Researcher: The target is the DNA repair protein RadA from Gammaproteobacteria, possibly a single domain of it: MWRPTADLAVLAAIISSLRNKALPRDWVLFGEVGLTGEIRPVQAGEERIRDASKHGFSHAIVPAANAPRKPLKGMKVTAVKHLSEVISALREAAI

The starting nanobody, numbered sequentially along the chain, is: DVQLQASGGGSVQAGGSLRLSCVASQNISNFLLLGWYRQVPGSQRERVALIIADGILYAGSVEGRFTISRDNAKNSIYLQMNNLKPEDSAVYYCRARGYRSYWGQGTQVTVSS

The predicted pose of the binder on its target:
Amino acid sequence: MWRPTADLAVLAAIISSLRNKALPRDWVLFGEVGLTGEIRPVQAGEERIRDASKHGFSHAIVPAANAPRKPLKGMKVTAVKHLSEVISALREAAI
Amino acid sequence: DVQLQASGGGSVQAGGSLRLSCVASQNISNFLLLGWYRQVPGSQRERVALIIADGILYAGSVEGRFTISRDNAKNSIYLQMNNLKPEDSAVYYCRARGYRSYWGQGTQVTVSS
Repeated sequence: MWRPTADLAVLAAIISSLRNKALPRDWVLFGEVGLTGEIRPVQAGEERIRDASKHGFSHAIVPAANAPRKPLKGMKVTAVKHLSEVISALREAAI
Repeated sequence: DVQLQASGGGSVQAGGSLRLSCVASQNISNFLLLGWYRQVPGSQRERVALIIADGILYAGSVEGRFTISRDNAKNSIYLQMNNLKPEDSAVYYCRARGYRSYWGQGTQVTVSS
């Protein structure tokens, strides 16, 4: 039975391969993408963003429901609700 | 098991157009990923154009020239190919990804200079 959702990080990798352009190494992406392109939150999302910041990531593309309440120093957070917003962010990075 | 039937390939001069069709034996609205791929002998099959959920994406080499579309009522996926170039020559395969990947049998596109 086909599952109706997919991991946003996996989809970003597919888009990177399609465009033949590597994702920036300092980016982290997470979220669950539904059949209609909606972006759903994951467990412990804010904690994941803080951990990524500590490990040298400087840009997080994450579900809006997981975005931190306050800005994190050195971390740009792109809060997304739909796959189209992720595709736009990738294009801004020349992908 | 889902069957995909590709058609519409042929020979055309550079600058010409072709429209590929892919008819599925089952409802395509349930697949998160639909797409067209192409392969030349001796190379890996490469992604050309994808529909992921409601998003549409193209390989950079075809963006602006190719248009992927779908018609759920006809269980069909299309690829409109305009301003064709010799480097577009390949066997084109449609794909629907659900639990498994399902592939069409391929349709040959040959572009002469």

Modeller: All structures and effects here are computed rather than measured, with each effect drawn from a comparison of predicted interfaces.

Researcher: The first trial is L57Q in the binder's CDR2, where the leucine rests against the target's helical residues I15 and I87. What happens?

Modeller: The variant is a much poorer predicted binder, with no reliable placement on RadA. Glutamine probably fails because it brings a polar amide to a hydrophobic patch.

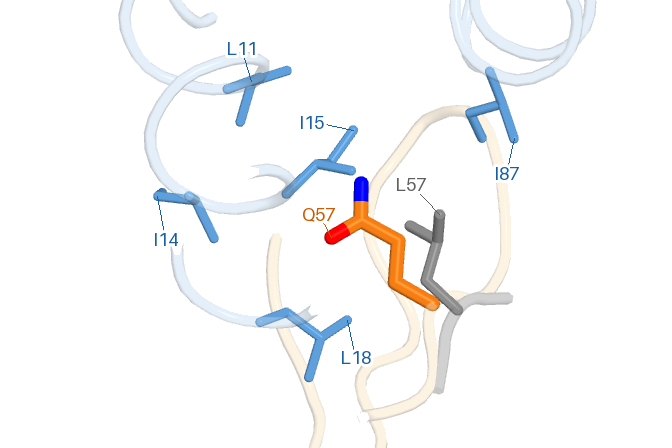
L57Q laid onto the parent's pose near target I15 and I87, with the old side chain gray, the new one orange and target residues blue. Here and below, any dashes link polar atoms that lie close in one sampled model; the text counts only contacts that most of the models share.

Researcher: What about D54E? This CDR2 aspartate hydrogen-bonds to H82 in a target loop.

Modeller: That gives a far poorer predicted binder whose position is uncertain. The charge is unchanged, so the extra methylene may make the side chain too long for this spot.

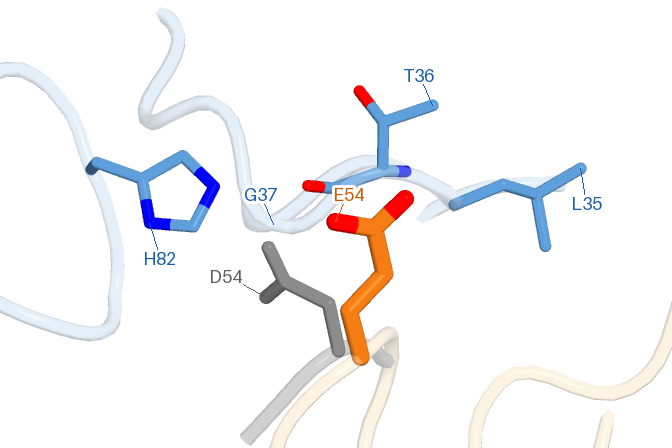
D54E with target L35, T36, G37 and H82.

Researcher: In CDR1, N30 only grazes the target's W2 and L35. How does N30F fare?

Modeller: It is a much poorer predicted binder and finds no convincing pose. Such light contacts explain little, though the ring may crowd the interface edge or reshape CDR1.

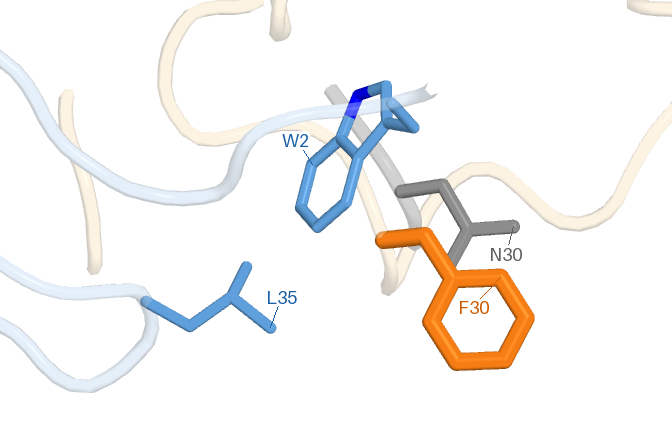
N30F beside target W2 and L35.

Researcher: And N30Y, replacing that same lightly touching asparagine?

Modeller: This too is a far poorer predicted binder, without a dependable pose. Adding a hydroxyl does not rescue the ring, which suggests that aromatic bulk is the difficulty.

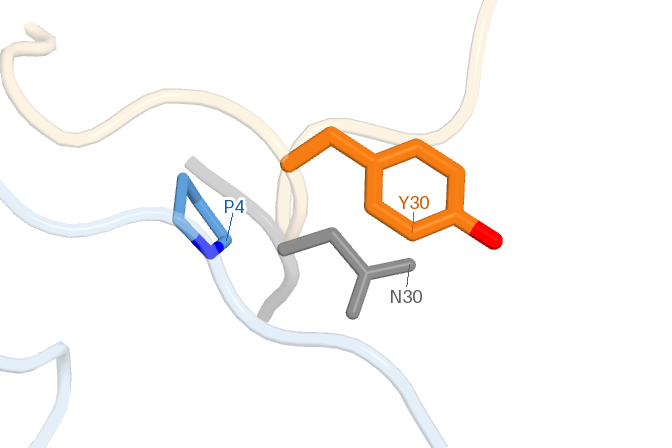
N30Y near target P4.

Researcher: What does L57K do to the leucine's packing against target I15 and I87?

Modeller: A much poorer predicted binder results, and the docking becomes uncertain. Lysine has a long hydrocarbon stem, but burying its charged tip among isoleucines is probably costly.

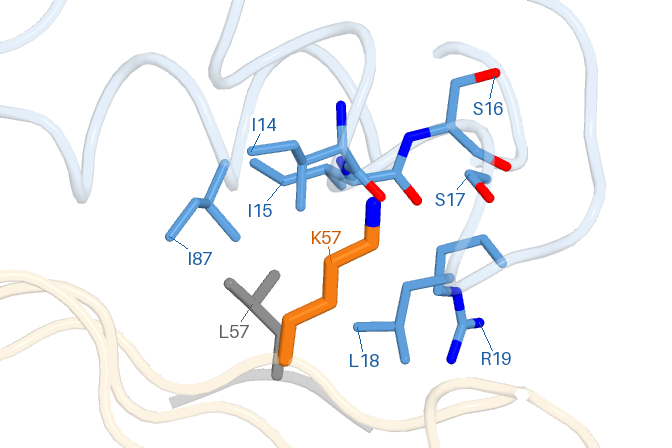
L57K laid onto the parent's pose, with target I15, L18, R19 and I87.

Researcher: A59, also in CDR2, brushes the target's L18 and R19. What comes of A59M?

Modeller: It is a better predicted binder and becomes the parent sequence. Methionine still only brushes those residues. Its flexible, nonpolar side chain might fill space near target L18, but the contacts show no clear cause.

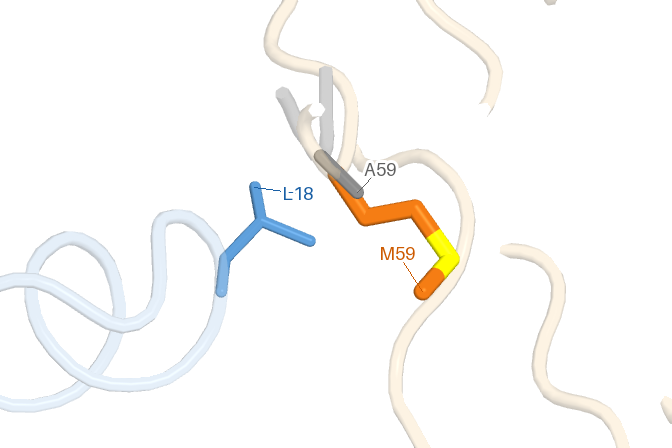
A59M beside target L18.

Researcher: With M59 in place, L57 still lies against target I15 and I87. How does L57K do in this background?

Modeller: Against the new parent sequence it is a far poorer predicted binder, again with no reliable pose. The patch seems to need a nonpolar partner whether binder position 59 is alanine or methionine.

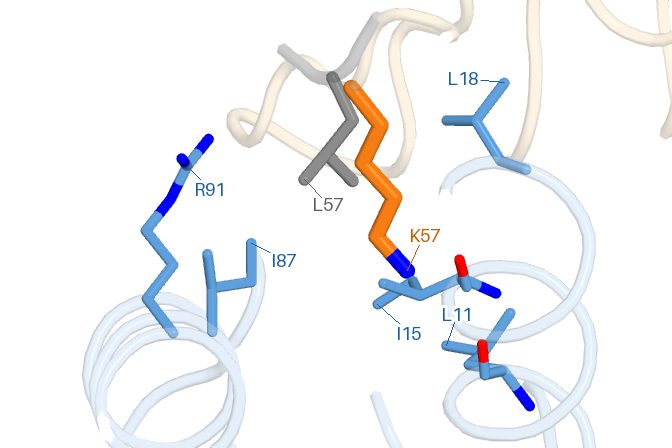
L57K laid onto the parent's pose, with target L11, I15, L18, I87 and R91.

Researcher: R97D reverses a charge in CDR3, where the arginine makes slight contact with target I14. What is the effect?

Modeller: The edit makes a better predicted binder and joins A59M in the parent sequence. D97 has no lasting contact with RadA, while the binder's I52 gains packing against target I15. Removing a long, charged side chain may let the hydrophobic surfaces settle together, an indirect benefit.

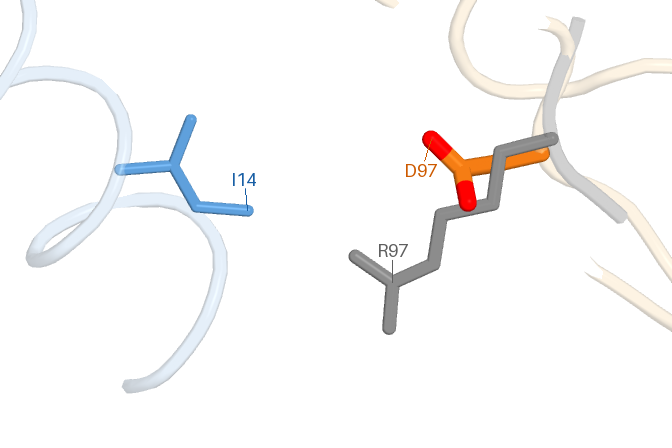
R97D near target I14.

Researcher: Y58 in CDR2 makes a backbone hydrogen bond to target R19. What about Y58I?

Modeller: It is a much poorer predicted binder, and its placement is unreliable. A backbone bond could in principle survive the edit, so I suspect the tyrosine helps hold this stretch of the binder in shape.

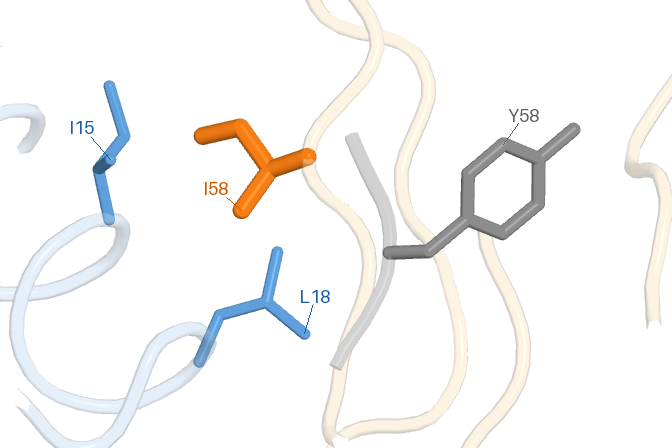
Y58I laid onto the parent's pose, with target I15 and L18.

Researcher: The binder's I52 now nestles against target L11, I15 and L83. How does I52R turn out?

Modeller: The result is a far poorer predicted binder with no settled pose. Arginine is long and charged, and this cluster of helical side chains probably offers it neither room nor a polar partner.

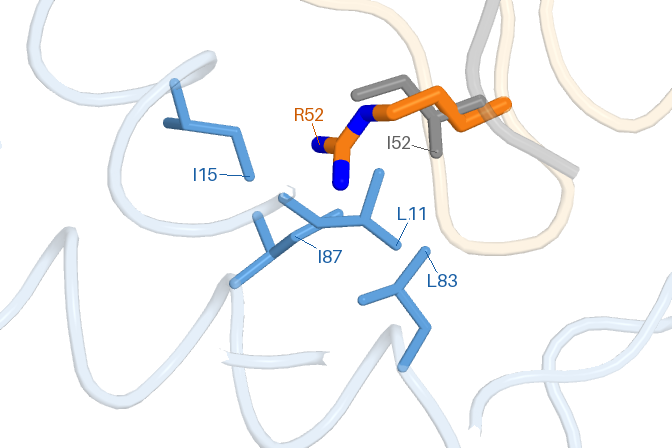
I52R laid onto the parent's pose, with target L11, I15, L83 and I87.

Researcher: I56 in CDR2 has no consistent contact with RadA. What does I56G do?

Modeller: It yields a poorer predicted binder. Glycine makes no consistent contact either, so the contacts leave the loss unexplained. Its flexibility may loosen the segment that presents the binder's L57.

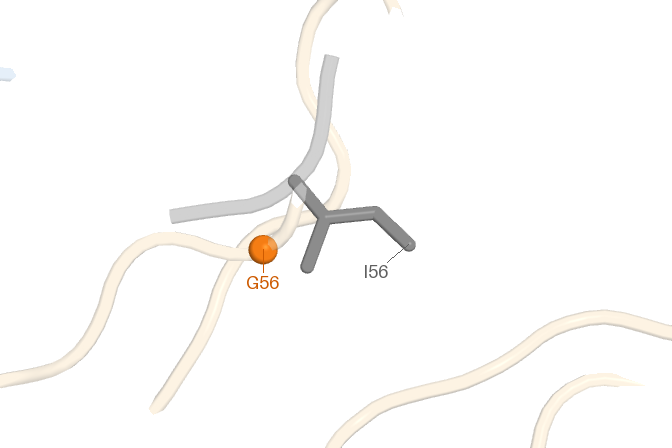
I56G, with no target residue close enough to draw.

Researcher: And S29Q in CDR1, where the serine just reaches target L35?

Modeller: It is about as good a predicted binder as the parent sequence, which keeps S29. Glutamine makes the same faint contact, so this edge position probably has room for either polar side chain.

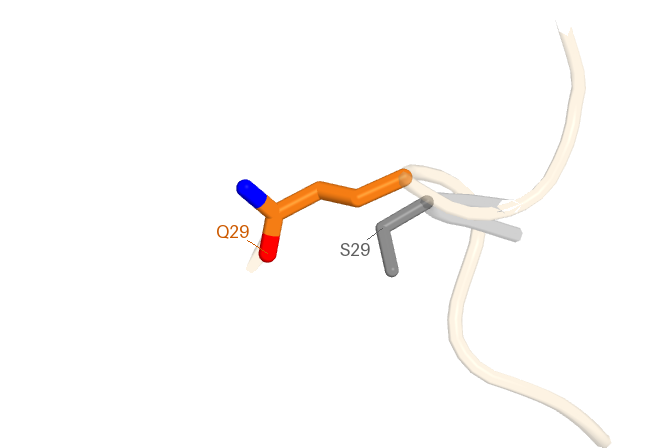
S29Q, with no target residue near enough to appear.

Researcher: Y99 in CDR3 leans on target W2. What happens with Y99F?

Modeller: The variant is a much poorer predicted binder and cannot be placed with confidence. Only the hydroxyl is removed, so ring packing alone does not account for this. The hydroxyl may help organize the loop.

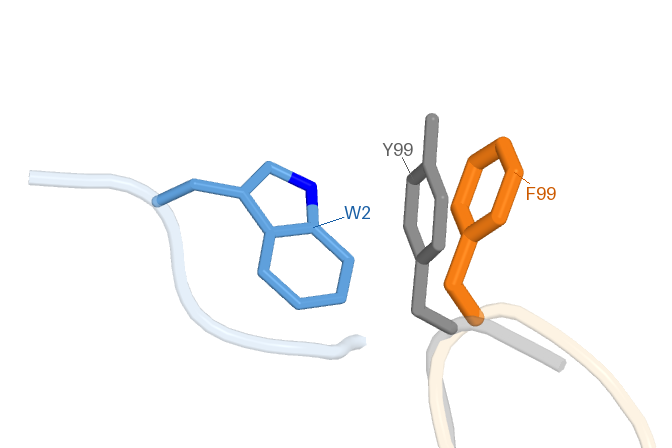
Y99F laid onto the parent's pose, with target W2.

Researcher: How about I52F, at the isoleucine that meets target L11, I15 and L83?

Modeller: That is a far poorer predicted binder, with an uncertain pose. Phenylalanine is hydrophobic, but its broad, rigid ring is probably too large. Together with I52R, this points to a size limit.

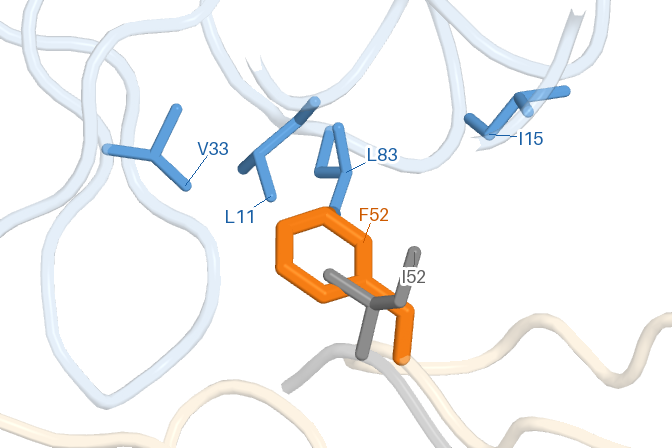
I52F among target L11, I15, V33 and L83.

Researcher: In the present parent sequence, D54 only skims target T36 and H82. What does D54Q change?

Modeller: It makes a much poorer predicted binder that lacks a trustworthy pose. Glutamine and glutamate both lengthen the side chain and both fail, whatever the charge. The short aspartate may suit the CDR2 turn, since its light contacts hardly explain the loss.

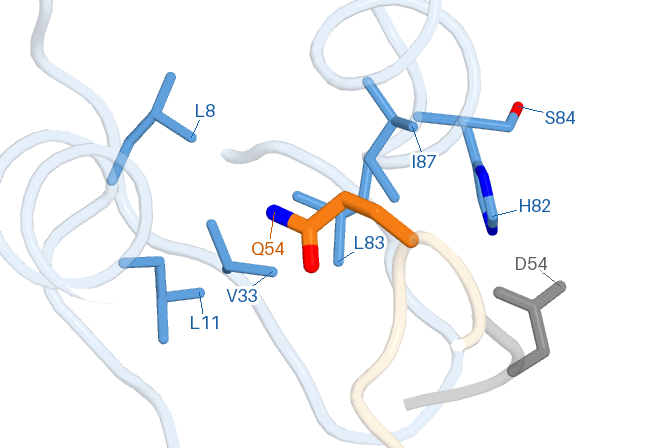
D54Q laid onto the parent's pose, with target V33, H82, L83 and S84.

Researcher: Its neighbour G55 makes no regular contact with the target. What about G55D?

Modeller: This is a better predicted binder, so the parent sequence now carries A59M, R97D and G55D. D55 packs against the target's helical S84 and I87. The binder's A53 also comes to rest on target T36, while its L32 loses target T5. Aspartate probably extends the interface at a rim where its charge can stay exposed to water.

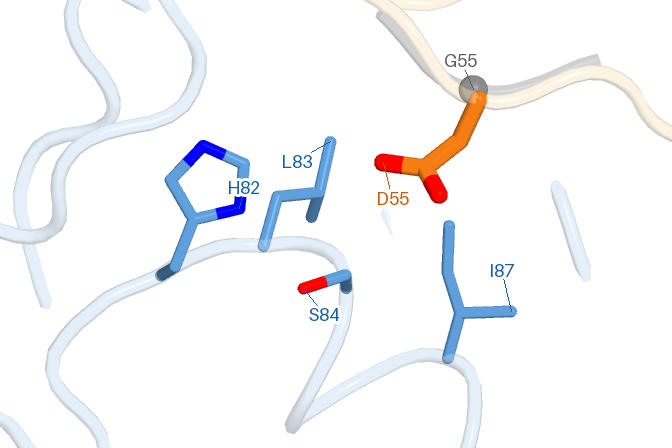
G55D with target H82, L83, S84 and I87.

Researcher: L32 in CDR1 sits against the target's loop residues A6 and L35. How does L32Q do?

Modeller: It is a far poorer predicted binder, with no dependable docking. As at binder position 57, an amide probably cannot replace leucine against a nonpolar surface.

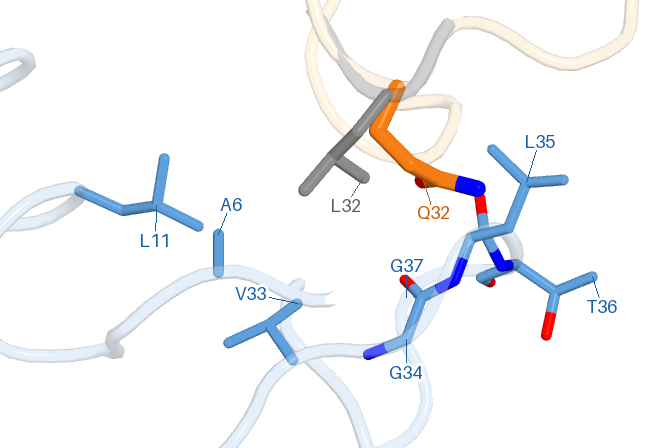
L32Q laid onto the parent's pose, with target A6, L11, V33 and L35.

Researcher: What does I52L do to the packing against target L11, I15 and L83?

Modeller: It is neither a clearly better nor a clearly poorer predicted binder, and I52 stays. Leucine retains only target I15, while the binder's D55 gains a hydrogen bond to target S84. These changes may offset each other, and an aliphatic side chain of the same size appears to fit.

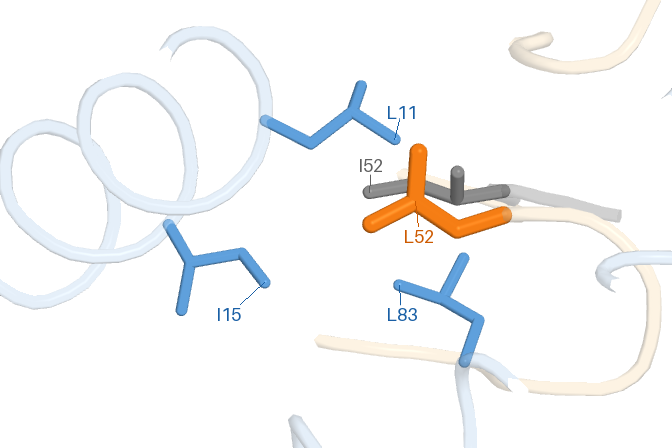
I52L with target L11, I15 and L83.

Researcher: And Y58S, at the tyrosine with the backbone hydrogen bond to target R19?

Modeller: A much poorer predicted binder emerges, without a credible pose. Neither small, polar serine nor nonpolar isoleucine stands in for tyrosine, which supports a structural role for its side chain.

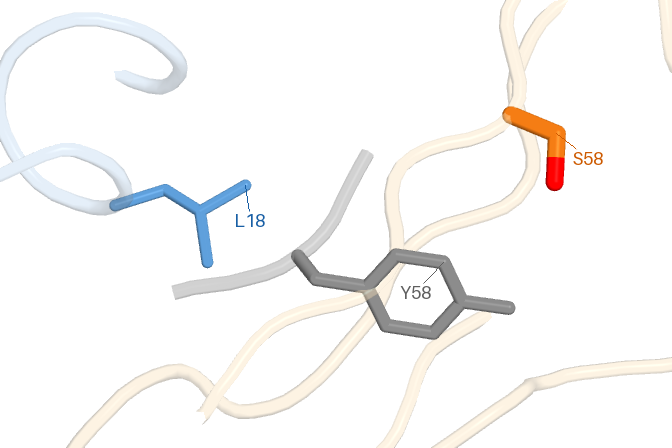
Y58S laid onto the parent's pose, with target L18.

Researcher: Which design is best overall, and what does this target want from a binder?

Modeller: The best carries G55D, A59M and R97D. It is a far better predicted binder than the starting nanobody, and its interface is modelled with confidence: DVQLQASGGGSVQAGGSLRLSCVASQNISNFLLLGWYRQVPGSQRERVALIIADDILYMGSVEGRFTISRDNAKNSIYLQMNNLKPEDSAVYYCRADGYRSYWGQGTQVTVSS

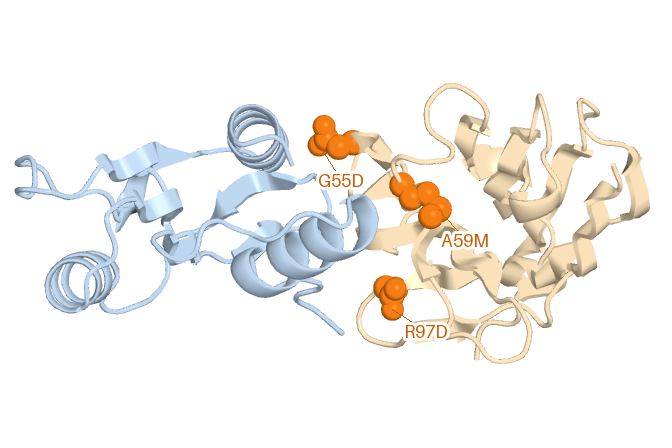
The whole final complex, with RadA pale blue, the binder pale orange and the side chains that differ from the start as orange spheres.

Modeller: The predictions favor medium-sized aliphatic side chains against RadA's hydrophobic patches. In the binder, that means L57 against target I15 and I87, isoleucine or leucine at 52 toward the L11, I15 and L83 cluster, and L32 against target A6 and L35. The binder's L33, R47 and L50 cover target I14 and L18, and its E63 forms a salt bridge with target R19, though no trial tests these positions.

Around that core, the predictions favor aspartate at binder position 55 beside target S84 and I87, methionine at 59 and aspartate at 97. They also favor keeping the binder's N30, D54, I56, Y58 and Y99, which seem to matter more than their side-chain contacts suggest. The edits they disfavor put polar or charged groups into the hydrophobic patches, aromatic rings at 30 or 52, longer side chains at 54 or glycine at 56, or replace either tyrosine at 58 or 99.